# Editing a minibinder against a Salinicoccus GAF domain protein

The binder covers a mixed surface on its target, a GAF domain-containing protein from Salinicoccus: a hydrophobic patch built around a methionine and a tryptophan, a strongly acidic loop, and several lysines.

Target sequence: MAEGISLRWRSSMMVEKTESVLMDMKETFDFDIVALTDVKNRRGQYMVKWKYNVGSTNPRWRKIALPTGRGVPGAVMKSGKTMVVQDISETEIATSLFRYPILRMEHLKSFIAFPIWNDDEEVIGILMMGNRRERAFTDTEYRTIKQYVETTLRQQILKELMVNE

Starting minibinder, 69 residues: MYRLVNMIGEIIPGLTFEILDDKTIELTYNGKKAKGKLRLRPERPPAVVAENLDDSGEPMLLKIEKVKQ

The predicted pose of the binder on its target:
Amino acid sequence: MAEGISLRWRSSMMVEKTESVLMDMKETFDFDIVALTDVKNRRGQYMVKWKYNVGSTNPRWRKIALPTGRGVPGAVMKSGKTMVVQDISETEIATSLFRYPILRMEHLKSFIAFPIWNDDEEVIGILMMGNRRERAFTDTEYRTIKQYVETTLRQQILKELMVNE
Amino acid sequence: MYRLVNMIGEIIPGLTFEILDDKTIELTYNGKKAKGKLRLRPERPPAVVAENLDDSGEPMLLKIEKVKQ
């Protein structure tokens, strides 16, 4: 009884803490959404499903399931580096938006997607943030965002991505 | 035989490498040379972290896999 209630309460607390830090990120830097997924590869295969999407305007993002190499997470895994897109309409993404369902479903015009590395140089998740408008980042603003992700957000995100895996 | 691949196991066209020692690797991407850090890992392919491989300024995470014959 108490153990079962404790496990549910801790899982709910983990979700609340994770959503809280993602919402703080969203508000601090004026993003329309902040989303997080894991990208754990098991037996050479994985299916990417978004775990969080604060600022979302509808629940359809929960139904997104992407095989290896697809969508924004796949693009980040292929490049091995952060993706910064200030105006989607000026990129090749705009001609194949159906391959990027979160961009289409959230009506994004710009985004940043960070690979989240563990301490063993494995990418275990993707943290994405975006706007429903084009958005240019100064070098200073970008460095501030990147540092916030790598310091303020990192421990909670790692806890979320490493639980039960 | 070894190959340099991205995080989903695909080679990157135009990217070649030379391992210099147990901690360093030289990368060549479209004619531009860059240095990378090589990290040997227990029971995992060695990780490679390359900085300034292109003009983005973002580090690139790669790995070295043994090609099975």
């Amino acid at each position: 009884m108490a153990e079962g209630i404790s496990l549910r309460w801790r899982s709910s607390m983990m979700v609340e803490k994770t959503e809280s830090v993602l919402m703080d990120m969203k508000e601090t830097f004026d993003f329309d959404i902040v989303a997080l997924t894991d990208v754990k590869n098991r037996r050479g295969q994985y299916m990417v499903k978004w775990k969080y999407n604060v600022g979302s305007t509808n629940p359809r993002w929960r139904k997104i399931a992407l095989p290896t190499g697809r969508g924004v997470p796949g693009a980040v895994m292929k490049s091995g580096k952060t993706m910064v897109v200030q105006d989607i309409s000026e990129t090749e993404i705009a001609t194949s938006l159906f391959r990027y369902p979160i961009l289409r479903m959230e009506h994004l015009k710009s985004f940043i997607a960070f690979p989240i590395w563990n301490d063993d140089e494995e990418v275990i998740g993707i943290l994405m943030m975006g706007n429903r408008r084009e958005r240019a980042f100064t070098d200073t603003e970008y460095r501030t965002i990147k540092q916030y992700v790598e310091t303020t957000l990192r421990q909670q995100i790692l806890k979320e991505l490493m639980v039960n895996e | 035989m070894y190959r340099l691949v991205n995080m989903i196991g695909e080679i990157i066209p135009g990217l070649t490498f030379e391992i210099l020692d147990d901690k360093t690797i030289e990368l060549t991407y479209n004619g531009k040379k860059a240095k990378g850090k090589l990290r040997l890992r227990p029971e995992r392919p060695p990780a490679v972290v390359a900085e300034n491989l292109d003009d983005s300024g973002e580090p690139m995470l790669l790995k070295i896999e043994k090609v099975k014959q």

At the start, binder residues N6, M7 and I8 lie against target M77 and K78. The binder's R39, R41 and R44 face the acidic loop, D119 to E122, while its D54, S56 and E58 gather around target K81. Binder V49, P59 and L61 cover target W117.

All structures and binding outcomes here are computed predictions, not experimental measurements. Each trial edits the running best, initially the starting design, and is compared with it.

## 1. E10->I + R39->E

With E10->I + R39->E, predicted binding is reduced. Binder E10 only grazes target K78, whereas R39 forms a salt bridge with target E121 and a hydrogen bond to the D119 backbone. The variant cannot be placed reliably. Repulsion between the new glutamate and the acidic loop is a plausible cause, though neither edit is tested alone.

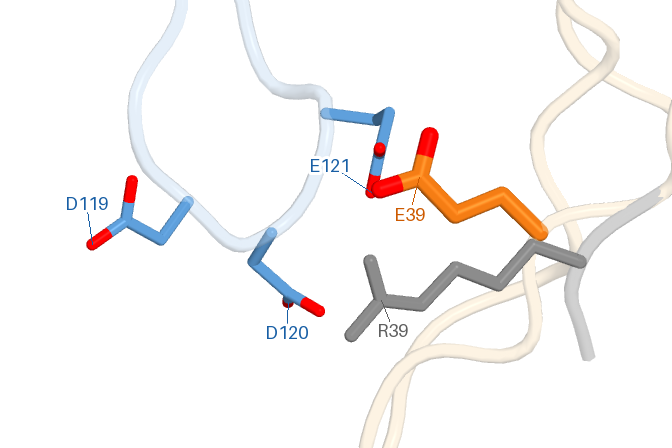
R39->E overlaid on the earlier pose near target D119, D120 and E121, with the old side chain gray, the new one orange and target residues blue. The close-ups each come from a single predicted structure, whose polar contacts are dashed; some don't hold up in repeat predictions, and the text doesn't count them.

## 2. R39->K

The edit R39->K is predicted to be advantageous. Lysine keeps the positive charge and the hydrogen bond to target D119, but its salt bridge goes to D120 instead of E121. Elsewhere, binder I8 gains contact with target Y46, and binder R41 with D120. Lysine's compact charged tip may fit this loop more easily. The variant becomes the running best.

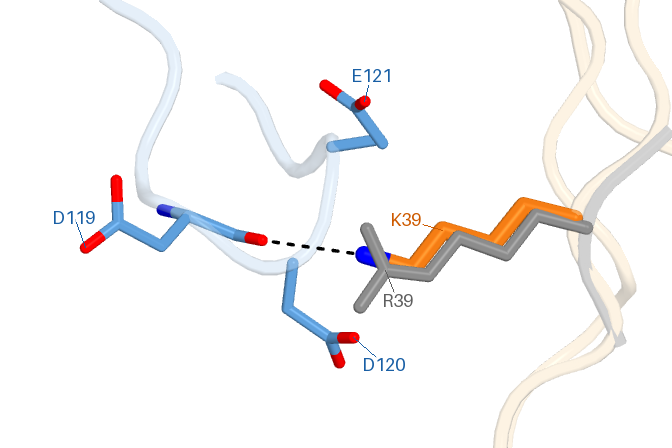
R39->K beside target D119, D120 and E121.

## 3. P59->A + L61->I

The variant carrying P59->A + L61->I is predicted to bind more weakly. Both original residues rest on target W117, and L61 also touches target E121 and shares a backbone hydrogen bond with G80. Packing over the tryptophan may suffer, but there is no dependable model of the new complex to check.

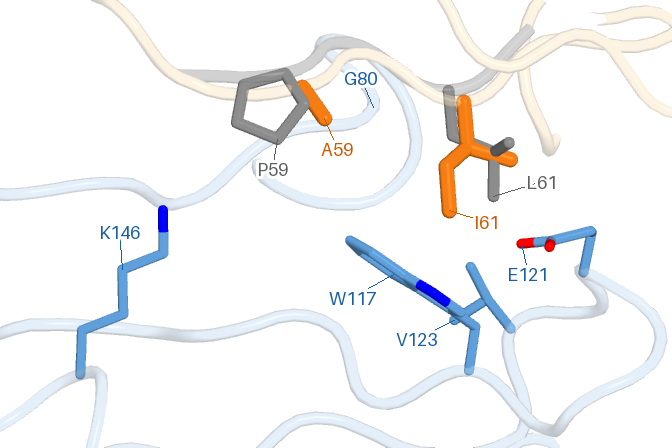
P59->A + L61->I with target G80, W117, E121, V123 and K146.

## 4. L61->I

On its own, L61->I greatly reduces predicted binding, and the binder's position becomes uncertain. Isoleucine is as hydrophobic as leucine but branches nearer the backbone. In this sequence context, that shape may disturb how the binder's strand meets target G80 and W117.

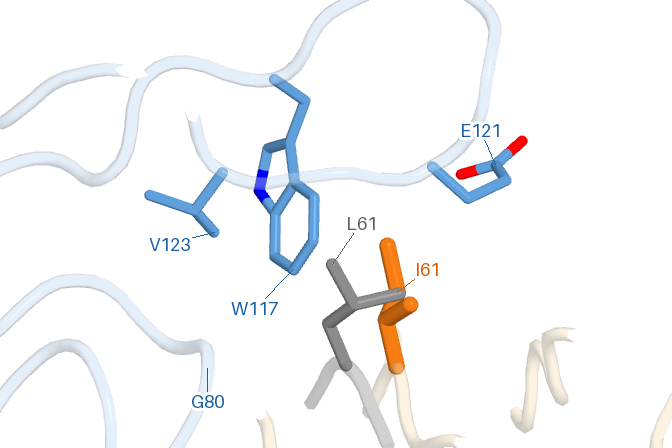
L61->I among target G80, W117, E121 and V123.

## 5. M7->E + L61->I

With M7->E + L61->I, the modelled interface improves greatly. Binder E7 keeps methionine's packing against target M77 and V123 and reaches W117, although it loses the backbone hydrogen bond to M77 and sits near the like-charged E122. Binder I61 retains only the W117 contact. Meanwhile, binder E58 and K63 gain hydrogen bonds to the backbones of target T82 and E121, respectively, and binder K39 and R44 lose their salt bridges to D120.

Only M7->E separates this variant from trial 4, so it accounts for the turnaround when I61 is present, perhaps by letting the interface settle differently. Both edits join K39 in the running best.

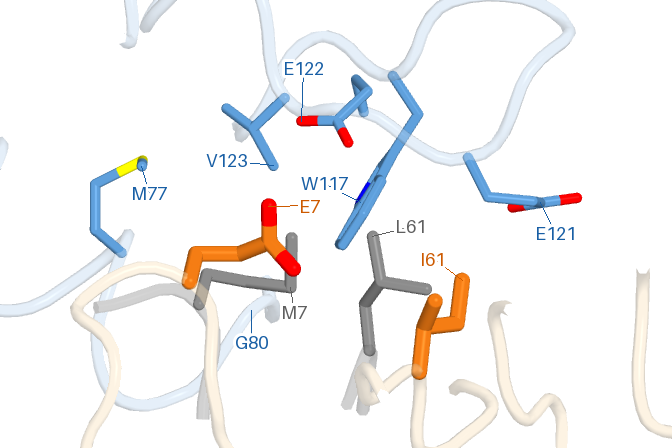
M7->E + L61->I with target M77, G80, W117, E121, E122 and V123.

## 6. E58->D + P59->V

Predicted binding falls sharply with E58->D + P59->V. Binder E58 hydrogen-bonds to target K81 and T82 and pairs with K146. The shorter aspartate keeps that salt bridge but exchanges the other contacts for a hydrogen bond to target Y142. Valine, like the proline before it, only brushes the target. Lost reach at position 58 may be responsible, though removing proline could also loosen the loop.

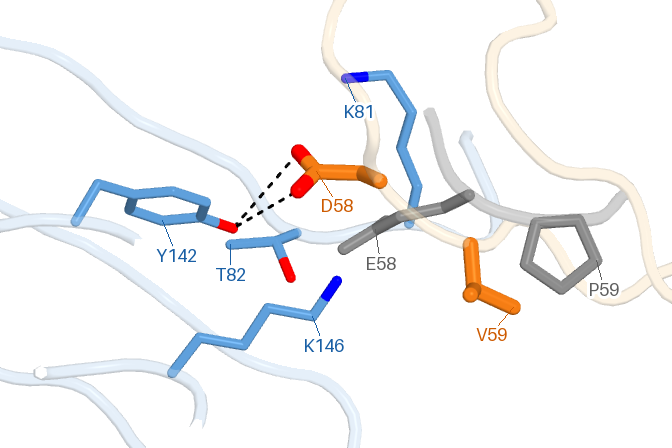
E58->D + P59->V near target K81, T82, Y142 and K146.

## 7. N6->D + E58->S

Together, N6->D + E58->S are predicted to be highly damaging, and no clear binding arrangement emerges. Binder N6 hydrogen-bonds to the backbone of target K78, and aspartate lacks its amide donor. Serine at 58 has neither the length nor the charge to bridge to target K146. Either loss could matter.

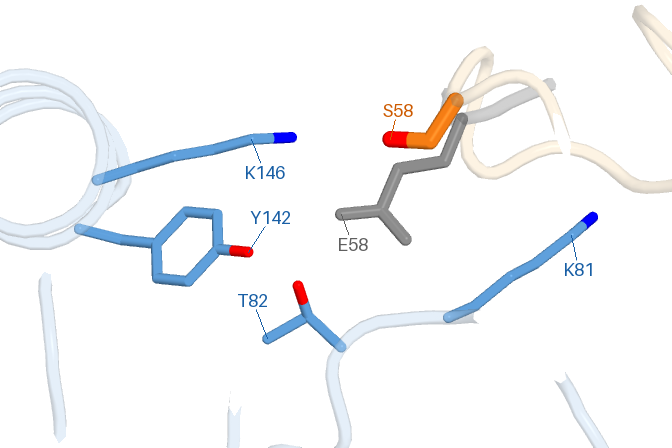
E58->S superimposed on the earlier pose, with target K81, T82, Y142 and K146.

## 8. I8->L + R41->K

After I8->L + R41->K, the design is predicted to bind far more weakly. Binder I8 nestles among target Y46, T68, M77 and K78, while binder R41 hydrogen-bonds to the D120 backbone and pairs with E122. Both edits preserve chemical class, so shape may matter, but the new complex is too uncertain to show how.

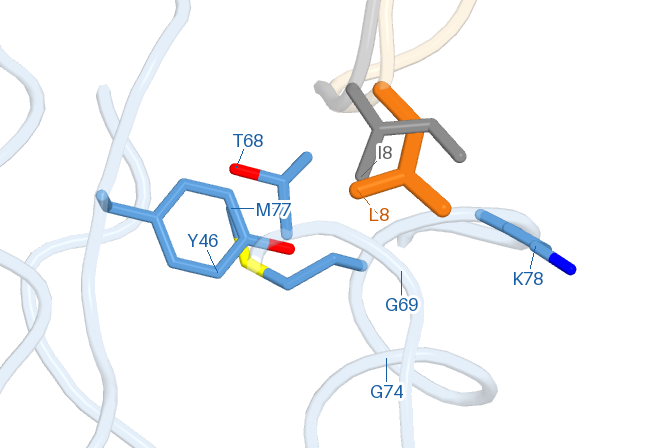
I8->L laid onto the earlier pose among target Y46, T68, G69, G74, M77 and K78.

## 9. R44->H + E58->N

The modelled interface deteriorates severely with R44->H + E58->N, leaving no trustworthy placement. Binder R44 forms a salt bridge with target E122, as binder E58 does with target K146. Histidine is mostly uncharged and asparagine is neutral, so the pair probably gives up both attractions.

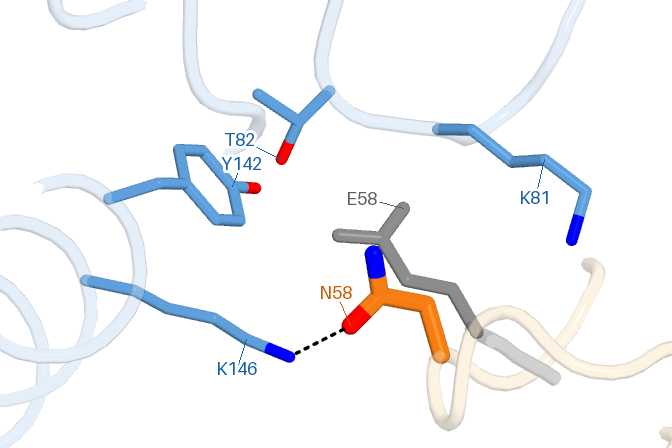
E58->N beside target K81, T82, Y142 and K146.

## 10. I8->A + E58->R

Combining I8->A + E58->R strongly reduces predicted binding. The new contacts cannot be read with any certainty. Alanine would remove most of the hydrophobic bulk facing target M77, and arginine would bring positive charge toward target K81 and K146.

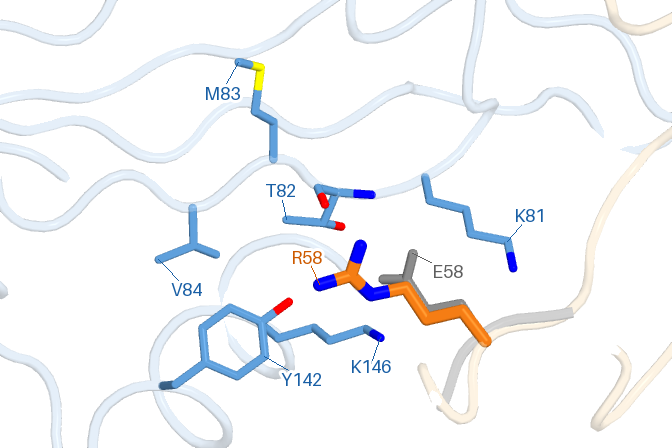
E58->R overlaid on the earlier pose, with target K81, T82, M83, V84, Y142 and K146.

## 11. N6->Y + R41->Y

The pair N6->Y + R41->Y is predicted to be very damaging. The original side chains hydrogen-bond to the target backbone, at K78 and D120 respectively. Bulky, rigid rings may be unable to reproduce those bonds, although no reliable bound structure is available to confirm this.

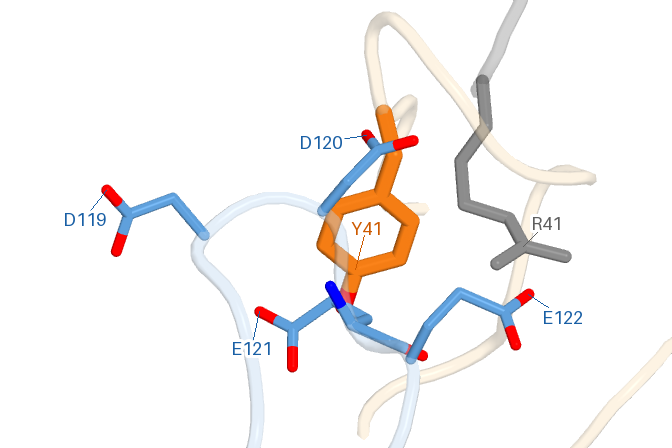
R41->Y placed on the earlier pose beside target D119, D120, E121 and E122.

## 12. R44->L

With R44->L alone, predicted binding is much reduced, and the binder finds no well-defined position. Leucine cannot replace arginine's salt bridge to target E122. This single edit suggests that a hydrophobic side chain is a poor match for this part of the acidic loop.

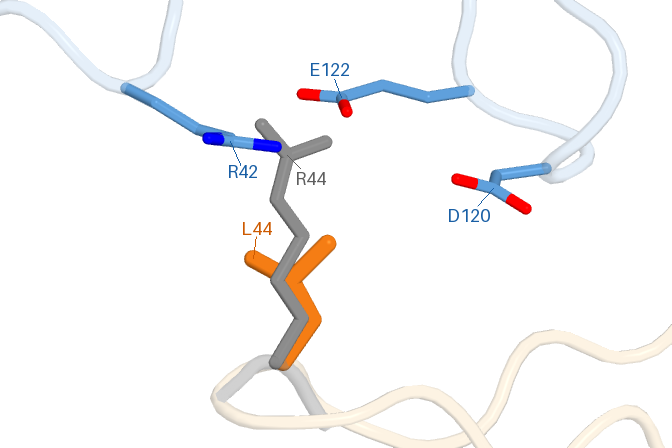
R44->L near target R42, D120 and E122.

## 13. R41->Y

The single edit R41->Y gives a design predicted to bind far more weakly, again without a dependable placement. It is therefore damaging even without the N6->Y of trial 11. Arginine probably suits this site because it can both donate a hydrogen bond to target D120 and offset the charge of E122.

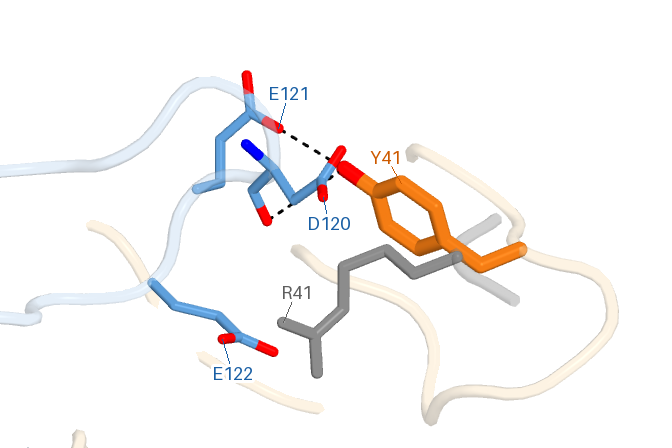
R41->Y with target D120, E121 and E122.

## 14. E7->F + I61->V

Under E7->F + I61->V, the modelled interface deteriorates greatly. Binder E7 and I61 both touch target W117, and where their replacements sit is unresolved. Phenylalanine may crowd the patch, or valine may fall short of it. Removing the like charge near target E122 is not enough to make this pair favorable.

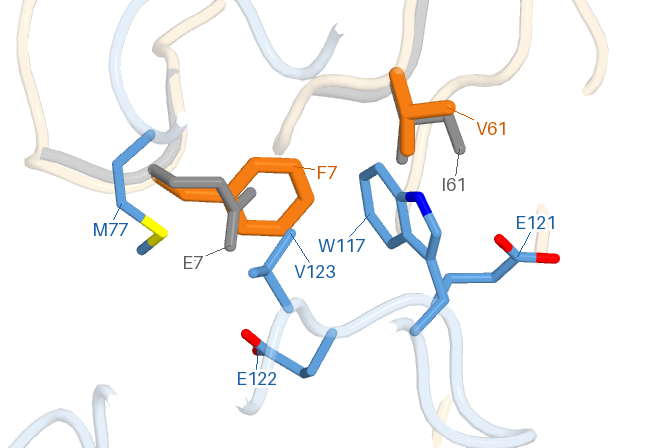
E7->F + I61->V among target M77, W117, E121, E122 and V123.

## 15. I8->Y + V49->R

Predicted binding drops steeply with I8->Y + V49->R. Tyrosine keeps most of isoleucine's packing and adds hydrogen bonds to the backbones of target G69 and G74. Binder R49 forms a salt bridge with target E121, which valine hardly reaches. However, binder K39 loses its own bridge to E121, and binder N6 no longer packs against K78. The new contacts may displace more useful ones, but they do not clearly explain so large a drop.

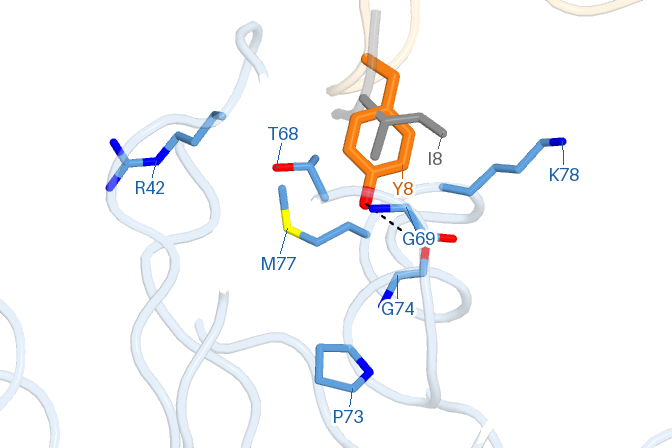
I8->Y with target R42, T68, G69, P73, G74, M77 and K78.

## 16. I8->L + S56->T

With I8->L + S56->T, predicted binding is essentially unchanged. Leucine stays on target M77 and K78 while trading target Y46 and T68 for G69. Threonine preserves serine's hydrogen bond to target K81 and adds packing there. Tolerance of L8 here points toward R41->K as the problem in trial 8, without proving it. The running best is still that of trial 5.

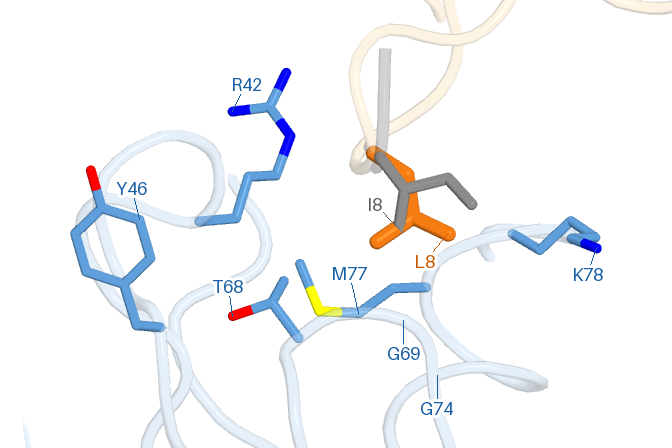
I8->L with target R42, Y46, T68, G69, G74, M77 and K78.

## 17. A34->V + I64->L

The design with A34->V + I64->L is predicted to bind more tightly. Both positions lie in binder strands and make no lasting contact with the target before or after, so contacts do not explain the gain. A change in the binder's own packing is one possibility. Both edits are kept.

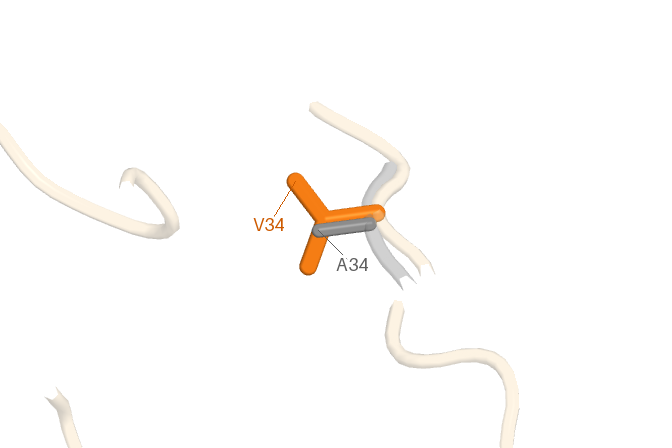
A34->V, with no target residue close enough to be drawn.

## What the target wants from a binder

The best design overall comes from trial 17. It carries M7->E + A34->V + R39->K + L61->I + I64->L, and its predicted binding is greatly improved over the start.

Final sequence: MYRLVNEIGEIIPGLTFEILDDKTIELTYNGKKVKGKLKLRPERPPAVVAENLDDSGEPMILKLEKVKQ

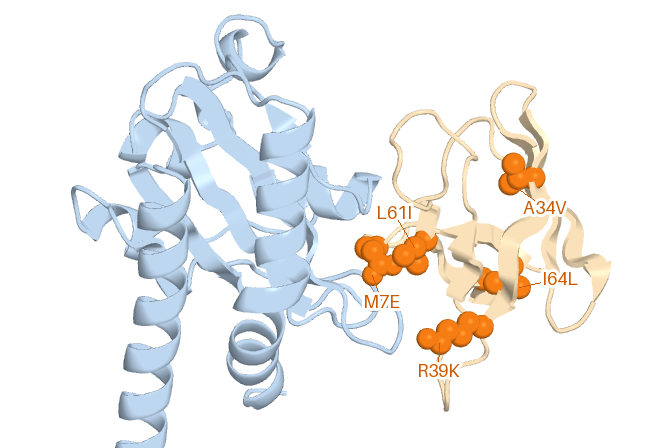
The whole final complex, with the target pale blue, the binder pale orange and side chains that differ from the start as orange spheres.

Opposite the target's acidic loop, the predictions favor long, positive side chains: lysine at binder position 39 and arginines at 41 and 44. Single edits support all three choices. Around target K81, T82 and K146, they favor acidic and polar partners, with the binder retaining D54, a small hydroxyl side chain at 56 and glutamate at 58. Every replacement of E58 fares much worse, although each comes with a second edit.

Around target M77 and W117, the favored binder has N6 bonding to the target backbone, a medium aliphatic residue at 8, and E7 together with I61. Away from the interface, V34 and L64 help as a pair.

The predictions argue against removing or reversing the charges that complement the target, and against using I61 while M7 remains. They also discourage aromatic rings at binder positions 6, 7, 8 and 41, though only the last is tested alone.